# A nanobody against a Parcubacteria response regulator

The target is a response regulator from the Parcubacteria group, or possibly one domain of it.

Target sequence: MRKILIIEDEQMLANMYRDKLEREGLEVLTAATSEEGFQKAKAEKPDAILLDIILQNTNGLSFLWKKQDDPDIASIPVIAFSNFEDPKVKREALTLGACAYLLKTSHTPKDIVSQLKSCMLPENNPNENNPNN

Starting nanobody, numbered sequentially rather than by an antibody scheme: QVQLVQSGGGLVQAGGSLRLSCAASVRISSFFYDGWYRQAPGKQRELVADILMFGTIYYADSGKGRFTISRDNAKNTVYLQMNRLKPEDTAVYYCHALIFYRGIEDAWGQGTQVTVSS

Co-folded model of the target and the binder:
Amino acid sequence: MRKILIIEDEQMLANMYRDKLEREGLEVLTAATSEEGFQKAKAEKPDAILLDIILQNTNGLSFLWKKQDDPDIASIPVIAFSNFEDPKVKREALTLGACAYLLKTSHTPKDIVSQLKSCMLPENNPNENNPNN
Amino acid sequence: QVQLVQSGGGLVQAGGSLRLSCAASVRISSFFYDGWYRQAPGKQRELVADILMFGTIYYADSGKGRFTISRDNAKNTVYLQMNRLKPEDTAVYYCHALIFYRGIEDAWGQGTQVTVSS
């Protein structure tokens, strides 16, 4: 069973996505903050992370930036998963190593699972084979 | 509401230099990106340079090699250093930021005139 970490500060929304993804056959963990997300990523070693770029106390680009330099979690694929859309922010997320940038309003749970499976393949994970990320 | 206050424009002879400043009312470490646009009379506003949160910089071709964008987080200020100025650089220059603070907000400075005489 693949393990997914969702980093989302709105608890009801995080619970909704957890329930939907669990019905698709995934084990799901949640974190409400970037710091809790770091702690859980290091402890639980999820197969992928869904990261909201808009978090209450920080923007999610900071998570991507820090992750690149953490050897324990640098290789874990991240999907940016947000209601926010701006071409420069999207490009920076991808440059910082996000595998994809998905709008929450444009994707079903099955679409999210498909993207997660794609990003978990080494050839589609920009962080794979670069231990210094 | 985020305020961007500009300074540093004026009249300069061709070949000269100016440094534009844009001071923010909030910490610029909260910015997704910030940058400079310019608008000559009768023309559309055009990008001059952007700097993204983690330091990726984009320059328009018109100023590439002559203009440098930078930040000073301690002063909450973004700069545009313009060297080897040409008469075609004459325009009103605007700073712009996309900011996360209780939500997403665009902010624009008031504009500053740069005039380059031949």

Nothing here comes from an assay: all structures and effects on binding are a model's predictions.

## CDR3 and the target loop around Ile54

The first mutant, Ile104→Phe, is expected to be a weaker binder than the starting design, which remains the baseline. The binder's Ile104 rests against target Ile54 and Phe84, whereas the mutant cannot be placed reliably on the target. A rigid ring may be too bulky for this hydrophobic spot.

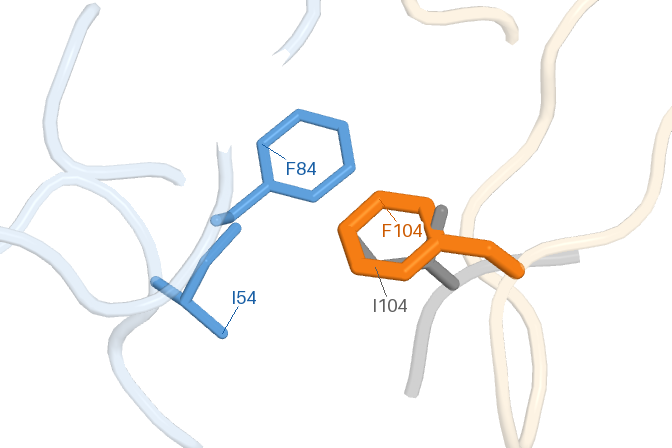
Ile104→Phe, with the old side chain in gray, the new one in orange, and target Ile54 and Phe84 in blue. In every panel, a dashed line is a polar contact in that particular model; only those that persist from model to model count as bonds in the text.

Phe100→Ile is expected to give a far stronger binder, and it becomes the baseline. Where the phenylalanine touches target Ile54, the isoleucine lies along target Asn57, Thr58 and Asn59. The backbone of binder Phe31 gains a hydrogen bond to Asn59, although binder Leu98 loses contact with target Asp86. The smaller, branched side chain probably lets this target loop settle closer.

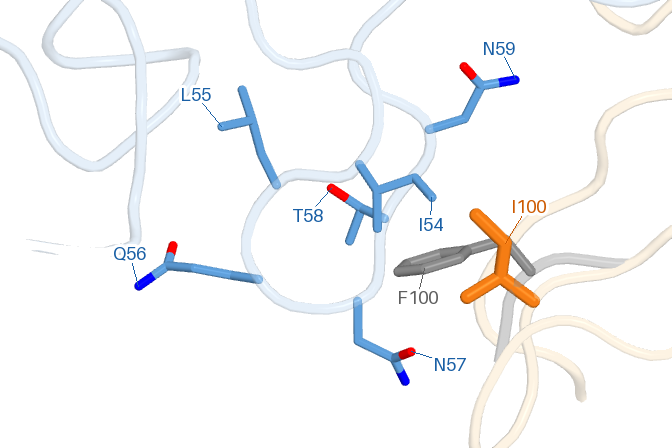
Phe100→Ile beside the target stretch from Ile54 to Asn59.

## CDR2 and the target helices

With Phe54→Tyr, a weaker binder is expected. Binder Phe54 sits among target Leu61, Ser62, Trp65, Glu92 and Leu96, with its backbone hydrogen-bonded to Glu92. Tyrosine keeps all of this and adds a hydrogen bond to the Ser62 backbone, so the contacts do not explain the loss. Perhaps stripping water from the hydroxyl costs more than the bond repays.

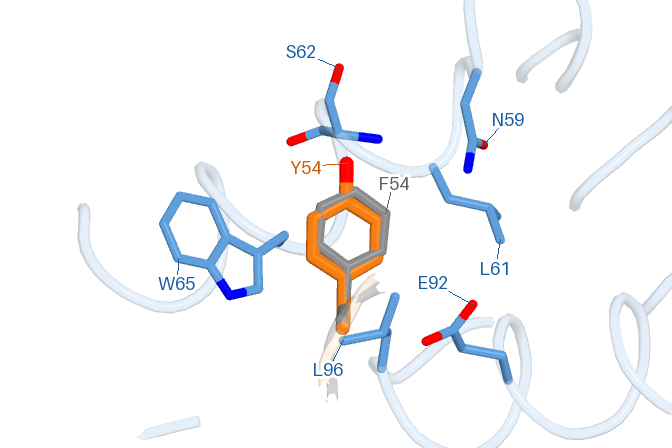
Phe54→Tyr among target Leu61, Ser62, Trp65, Glu92 and Leu96.

The Thr56→Ser mutant is also expected to bind more weakly. Threonine only grazes target Glu92 and Thr95, and serine makes no lasting contact. The missing methyl group may help to shape this edge of CDR2.

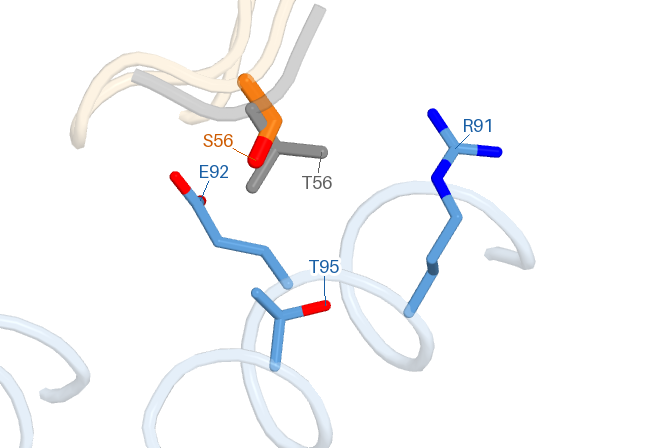
Thr56→Ser near target Arg91, Glu92 and Thr95.

For Thr56→Arg, the prediction is again a weaker binder. Arginine forms a salt bridge with target Glu92 and leans on Thr95, but the backbone hydrogen bonds from binder Phe31 to target Asn59 and from binder Phe54 to Glu92 disappear. The new charge pair seems to come at the expense of the fit elsewhere.

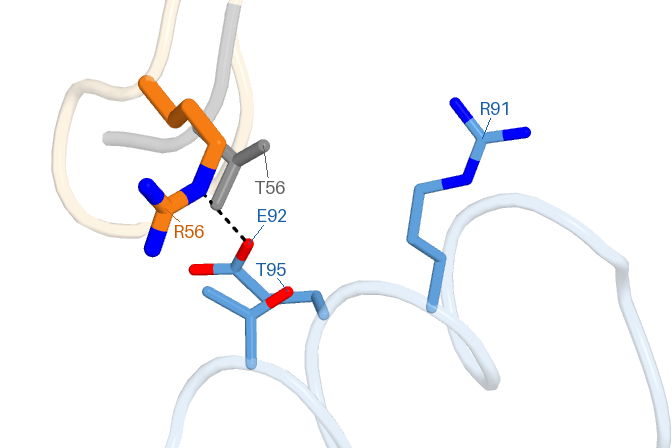
Thr56→Arg near target Arg91, Glu92 and Thr95.

## The face formed by CDR1 and CDR2

Tyr33→Gln, in CDR1, is expected to make a far weaker binder. The tyrosine hydrogen-bonds to target Asp86 and lies against Asp86, Lys88 and Val89. With glutamine, the model finds no dependable arrangement of the complex. An amide can form hydrogen bonds, but probably lacks the reach and broad surface of the ring.

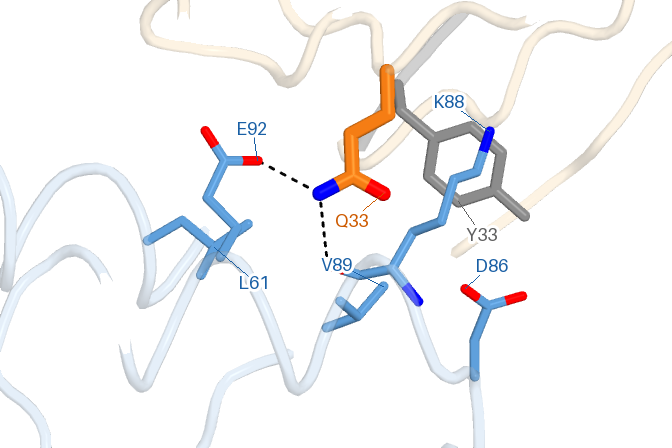
Tyr33→Gln with target Asp86, Lys88 and Val89.

A far weaker binder is likewise expected from Phe54→Gln in CDR2. The mutant has no well-defined position on the target, so its contacts cannot be compared. A flexible, polar side chain is presumably a poor cover for target Leu61, Trp65 and Leu96.

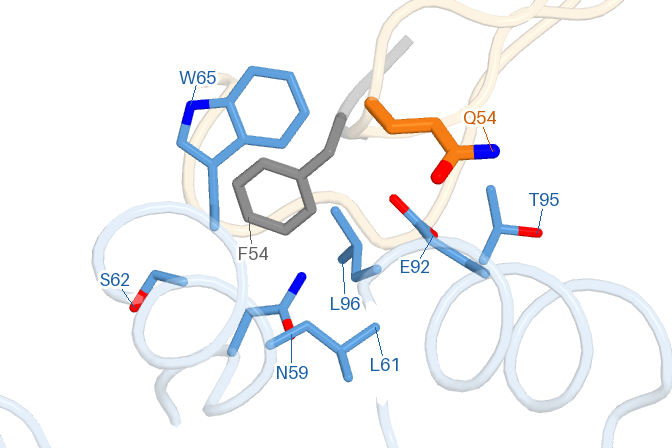
Phe54→Gln with target Leu61, Trp65, Glu92 and Leu96.

Phe54→Glu is predicted to weaken binding greatly as well. Glutamate keeps the backbone bond to target Glu92 and touches Glu92, Thr95 and Leu96, but leaves Leu61, Ser62 and Trp65. Uncovering that patch while bringing a negative charge near Glu92 plausibly accounts for the drop.

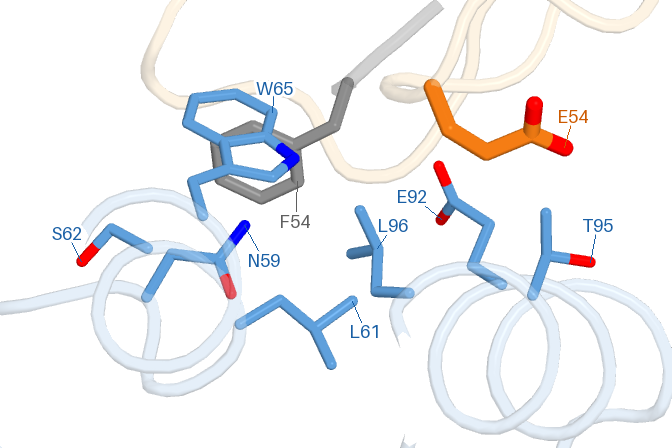
Phe54→Glu with target Leu61, Trp65, Glu92, Thr95 and Leu96.

Next door, Gly55→Ala is expected to be a weaker binder than the baseline. Both residues merely brush target Glu92, so the contacts offer no explanation. Glycine may allow a turn in CDR2 that alanine strains.

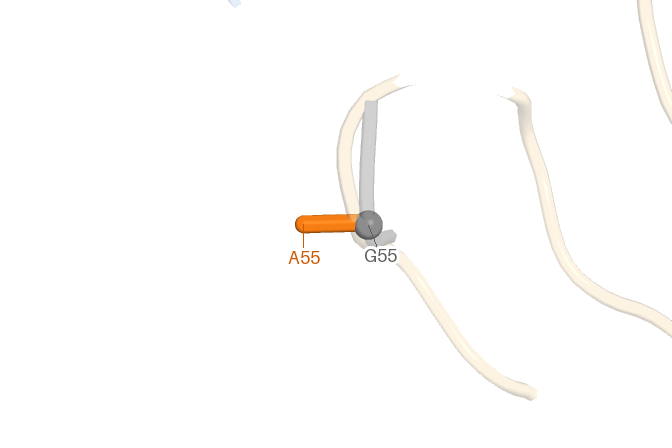
Gly55→Ala, with no target residue near enough to draw.

The CDR1 swap Phe32→Ser lowers the expected binding strength. Phenylalanine touches target Asn59 and Val89, while serine holds no steady contact and the nanobody shifts. Binder Tyr33 trades its hydrogen bond with target Asp86 for one with Glu92, and binder Phe31 loses its bond to Asn59. The ring at position 32 appears to keep its neighbours in register.

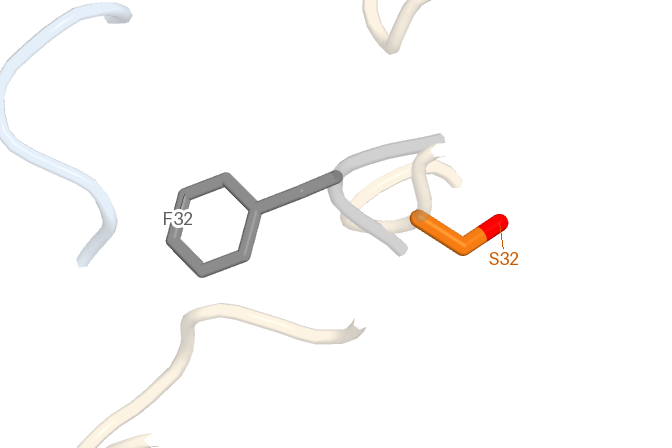
Phe32→Ser, with the old binder laid onto the new pose and no target residue near enough to draw.

Asp50→Gln, in CDR2, is expected to yield a weaker binder. Glutamine still touches target Lys88, but being neutral it cannot keep the aspartate's salt bridge. This suggests that the charge matters beyond simple contact.

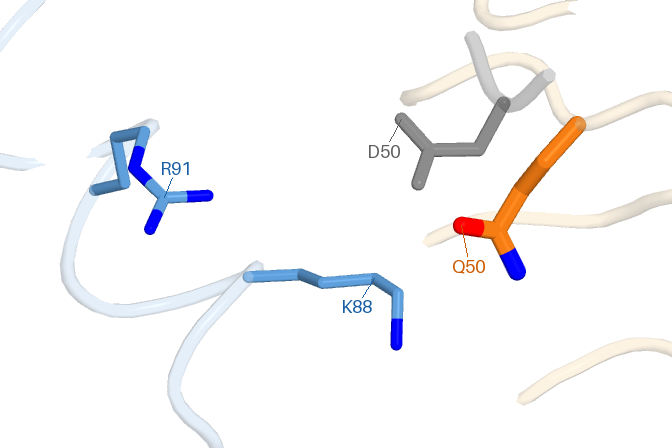
Asp50→Gln beside target Lys88 and Arg91.

The Phe54→Lys mutant is expected to be a much weaker binder. In place of a ring seated on target Leu61 and Trp65, the model offers no trustworthy complex. Together with glutamine and glutamate, lysine suggests that this site disfavours flexible polar side chains whatever their charge.

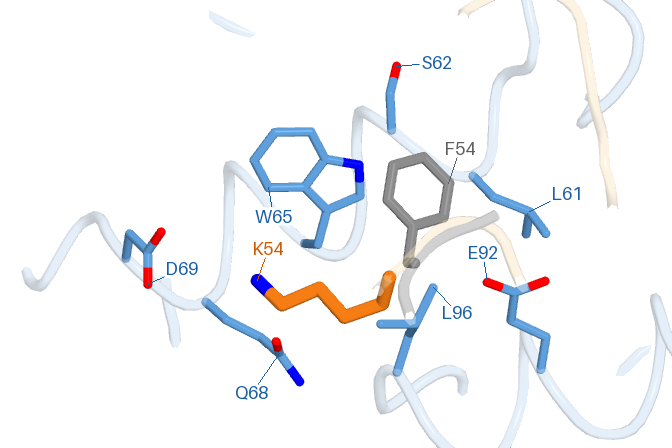
Phe54→Lys with target Leu61, Trp65, Gln68, Asp69 and Glu92.

Tyr33→Phe removes only a hydroxyl, and a far weaker binder is expected. The ring still meets target Lys88 and Val89, but loses Asp86 and now touches Leu61 and Glu92. The nanobody shifts, and binder Phe31 and Phe32 both lose hold of target Asn59. The hydroxyl's bond to Asp86 thus seems to help orient the whole binder.

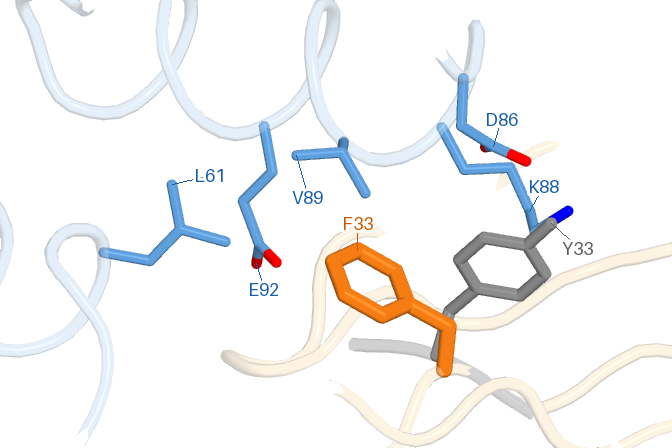
Tyr33→Phe with target Leu61, Asp86, Lys88, Val89 and Glu92.

For Phe31→Leu, the expectation is a far weaker binder. Phe31 engages target Asn59 through its backbone, which leucine could do in principle, yet the mutant has no reliable placement. The contacts leave this unexplained, though an effect on the shape of CDR1 is possible.

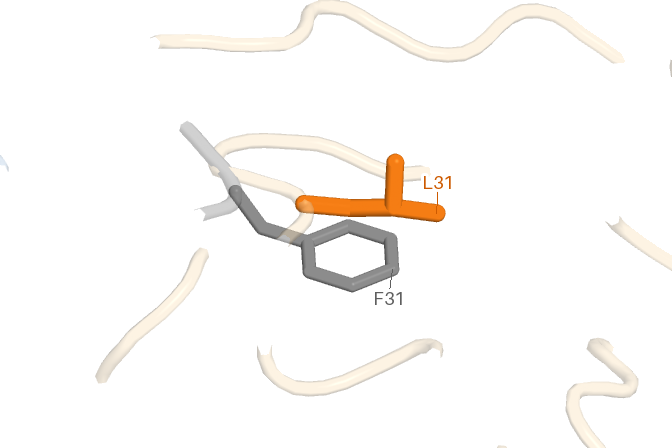
Phe31→Leu, with no target residue near enough to draw.

Leu52→Phe, in CDR2, is expected to be a stronger binder, and the swap joins Ile100 in the baseline. Both side chains lie against target Lys88 and Glu92, so the contact changes are elsewhere. Binder Ser29 gains a hydrogen bond to target Asn57, binder Ser30 meets target Thr58, and binder Thr56 bonds to Glu92 as binder Phe54 lets go of it. The flat ring may rest better on the aliphatic stems of Lys88 and Glu92, subtly reseating both loops.

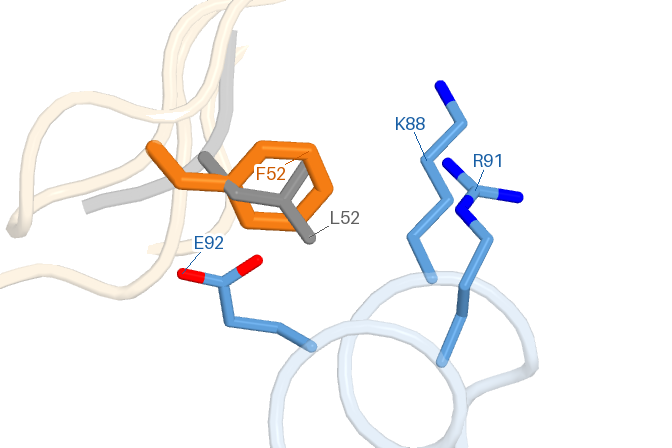
Leu52→Phe beside target Lys88, Arg91 and Glu92.

Against this baseline, Phe31→Met is expected to bind about equally well, and it is not carried forward. Methionine preserves the backbone hydrogen bond to target Asn59, so a ring appears dispensable here. Its unbranched chain may fit where leucine does not, although the two swaps are made on different baselines.

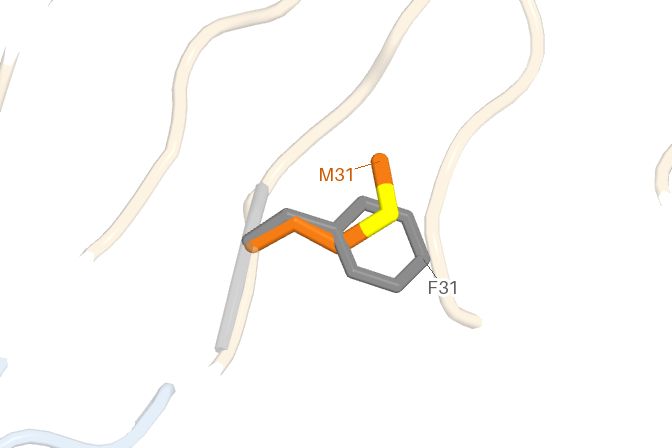
Phe31→Met, with no target residue near enough to draw.

Phe54→Tyr, now with Phe52 in place, is expected to give a far weaker binder. In this baseline Phe54 touches target Asn59, Leu61, Ser62 and Trp65. Tyrosine loses Asn59 and this time forms no hydrogen bond to Ser62. That modest change hardly explains so large a drop, but an unpaired hydroxyl in a hydrophobic site could contribute.

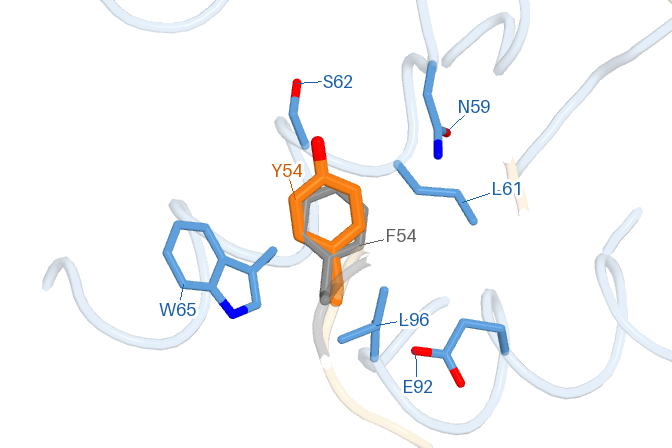
Phe54→Tyr among target Asn59, Leu61, Ser62 and Trp65.

## The interface as a whole

The best design carries Leu52→Phe + Phe100→Ile. It is expected to be a far stronger binder than the starting nanobody, and its interface is predicted with confidence.

Final sequence: QVQLVQSGGGLVQAGGSLRLSCAASVRISSFFYDGWYRQAPGKQRELVADIFMFGTIYYADSGKGRFTISRDNAKNTVYLQMNRLKPEDTAVYYCHALIIYRGIEDAWGQGTQVTVSS

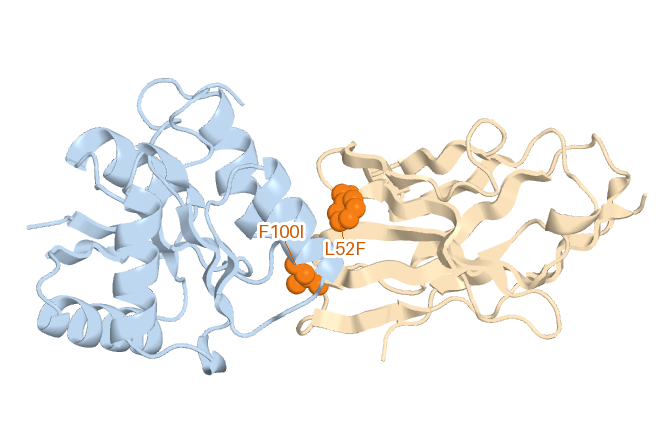
The final complex, with the target in pale blue, the binder in pale orange, and the side chains of Phe52 and Ile100 as orange spheres.

The predictions favour an interface built on aromatic side chains in CDR1 and CDR2. Binder position 54 does best with phenylalanine against target Leu61 and Trp65. Position 33 calls for tyrosine, with its ring on target Lys88 and Val89 and its hydroxyl bonded to Asp86. Phenylalanine is preferred at position 32, between target Asn59 and Val89, and at position 52, over target Lys88 and Glu92. Around these rings, the model favours aspartate at 50 to pair with target Lys88, glycine at 55, threonine at 56, and isoleucine at both 100 and 104 in CDR3. Position 31 accepts phenylalanine or methionine, each keeping the backbone bond to target Asn59.

The predictions argue against polar or charged groups at binder position 54, even a single hydroxyl, and against removing the hydroxyl at 33 or the charge at 50. Phenylalanine at 100 or 104 and leucine at 31 are also disfavoured. An added hydrogen bond or salt bridge is not enough to recommend a swap: Tyr54 and Arg56 can each supply one, yet both are expected to weaken binding.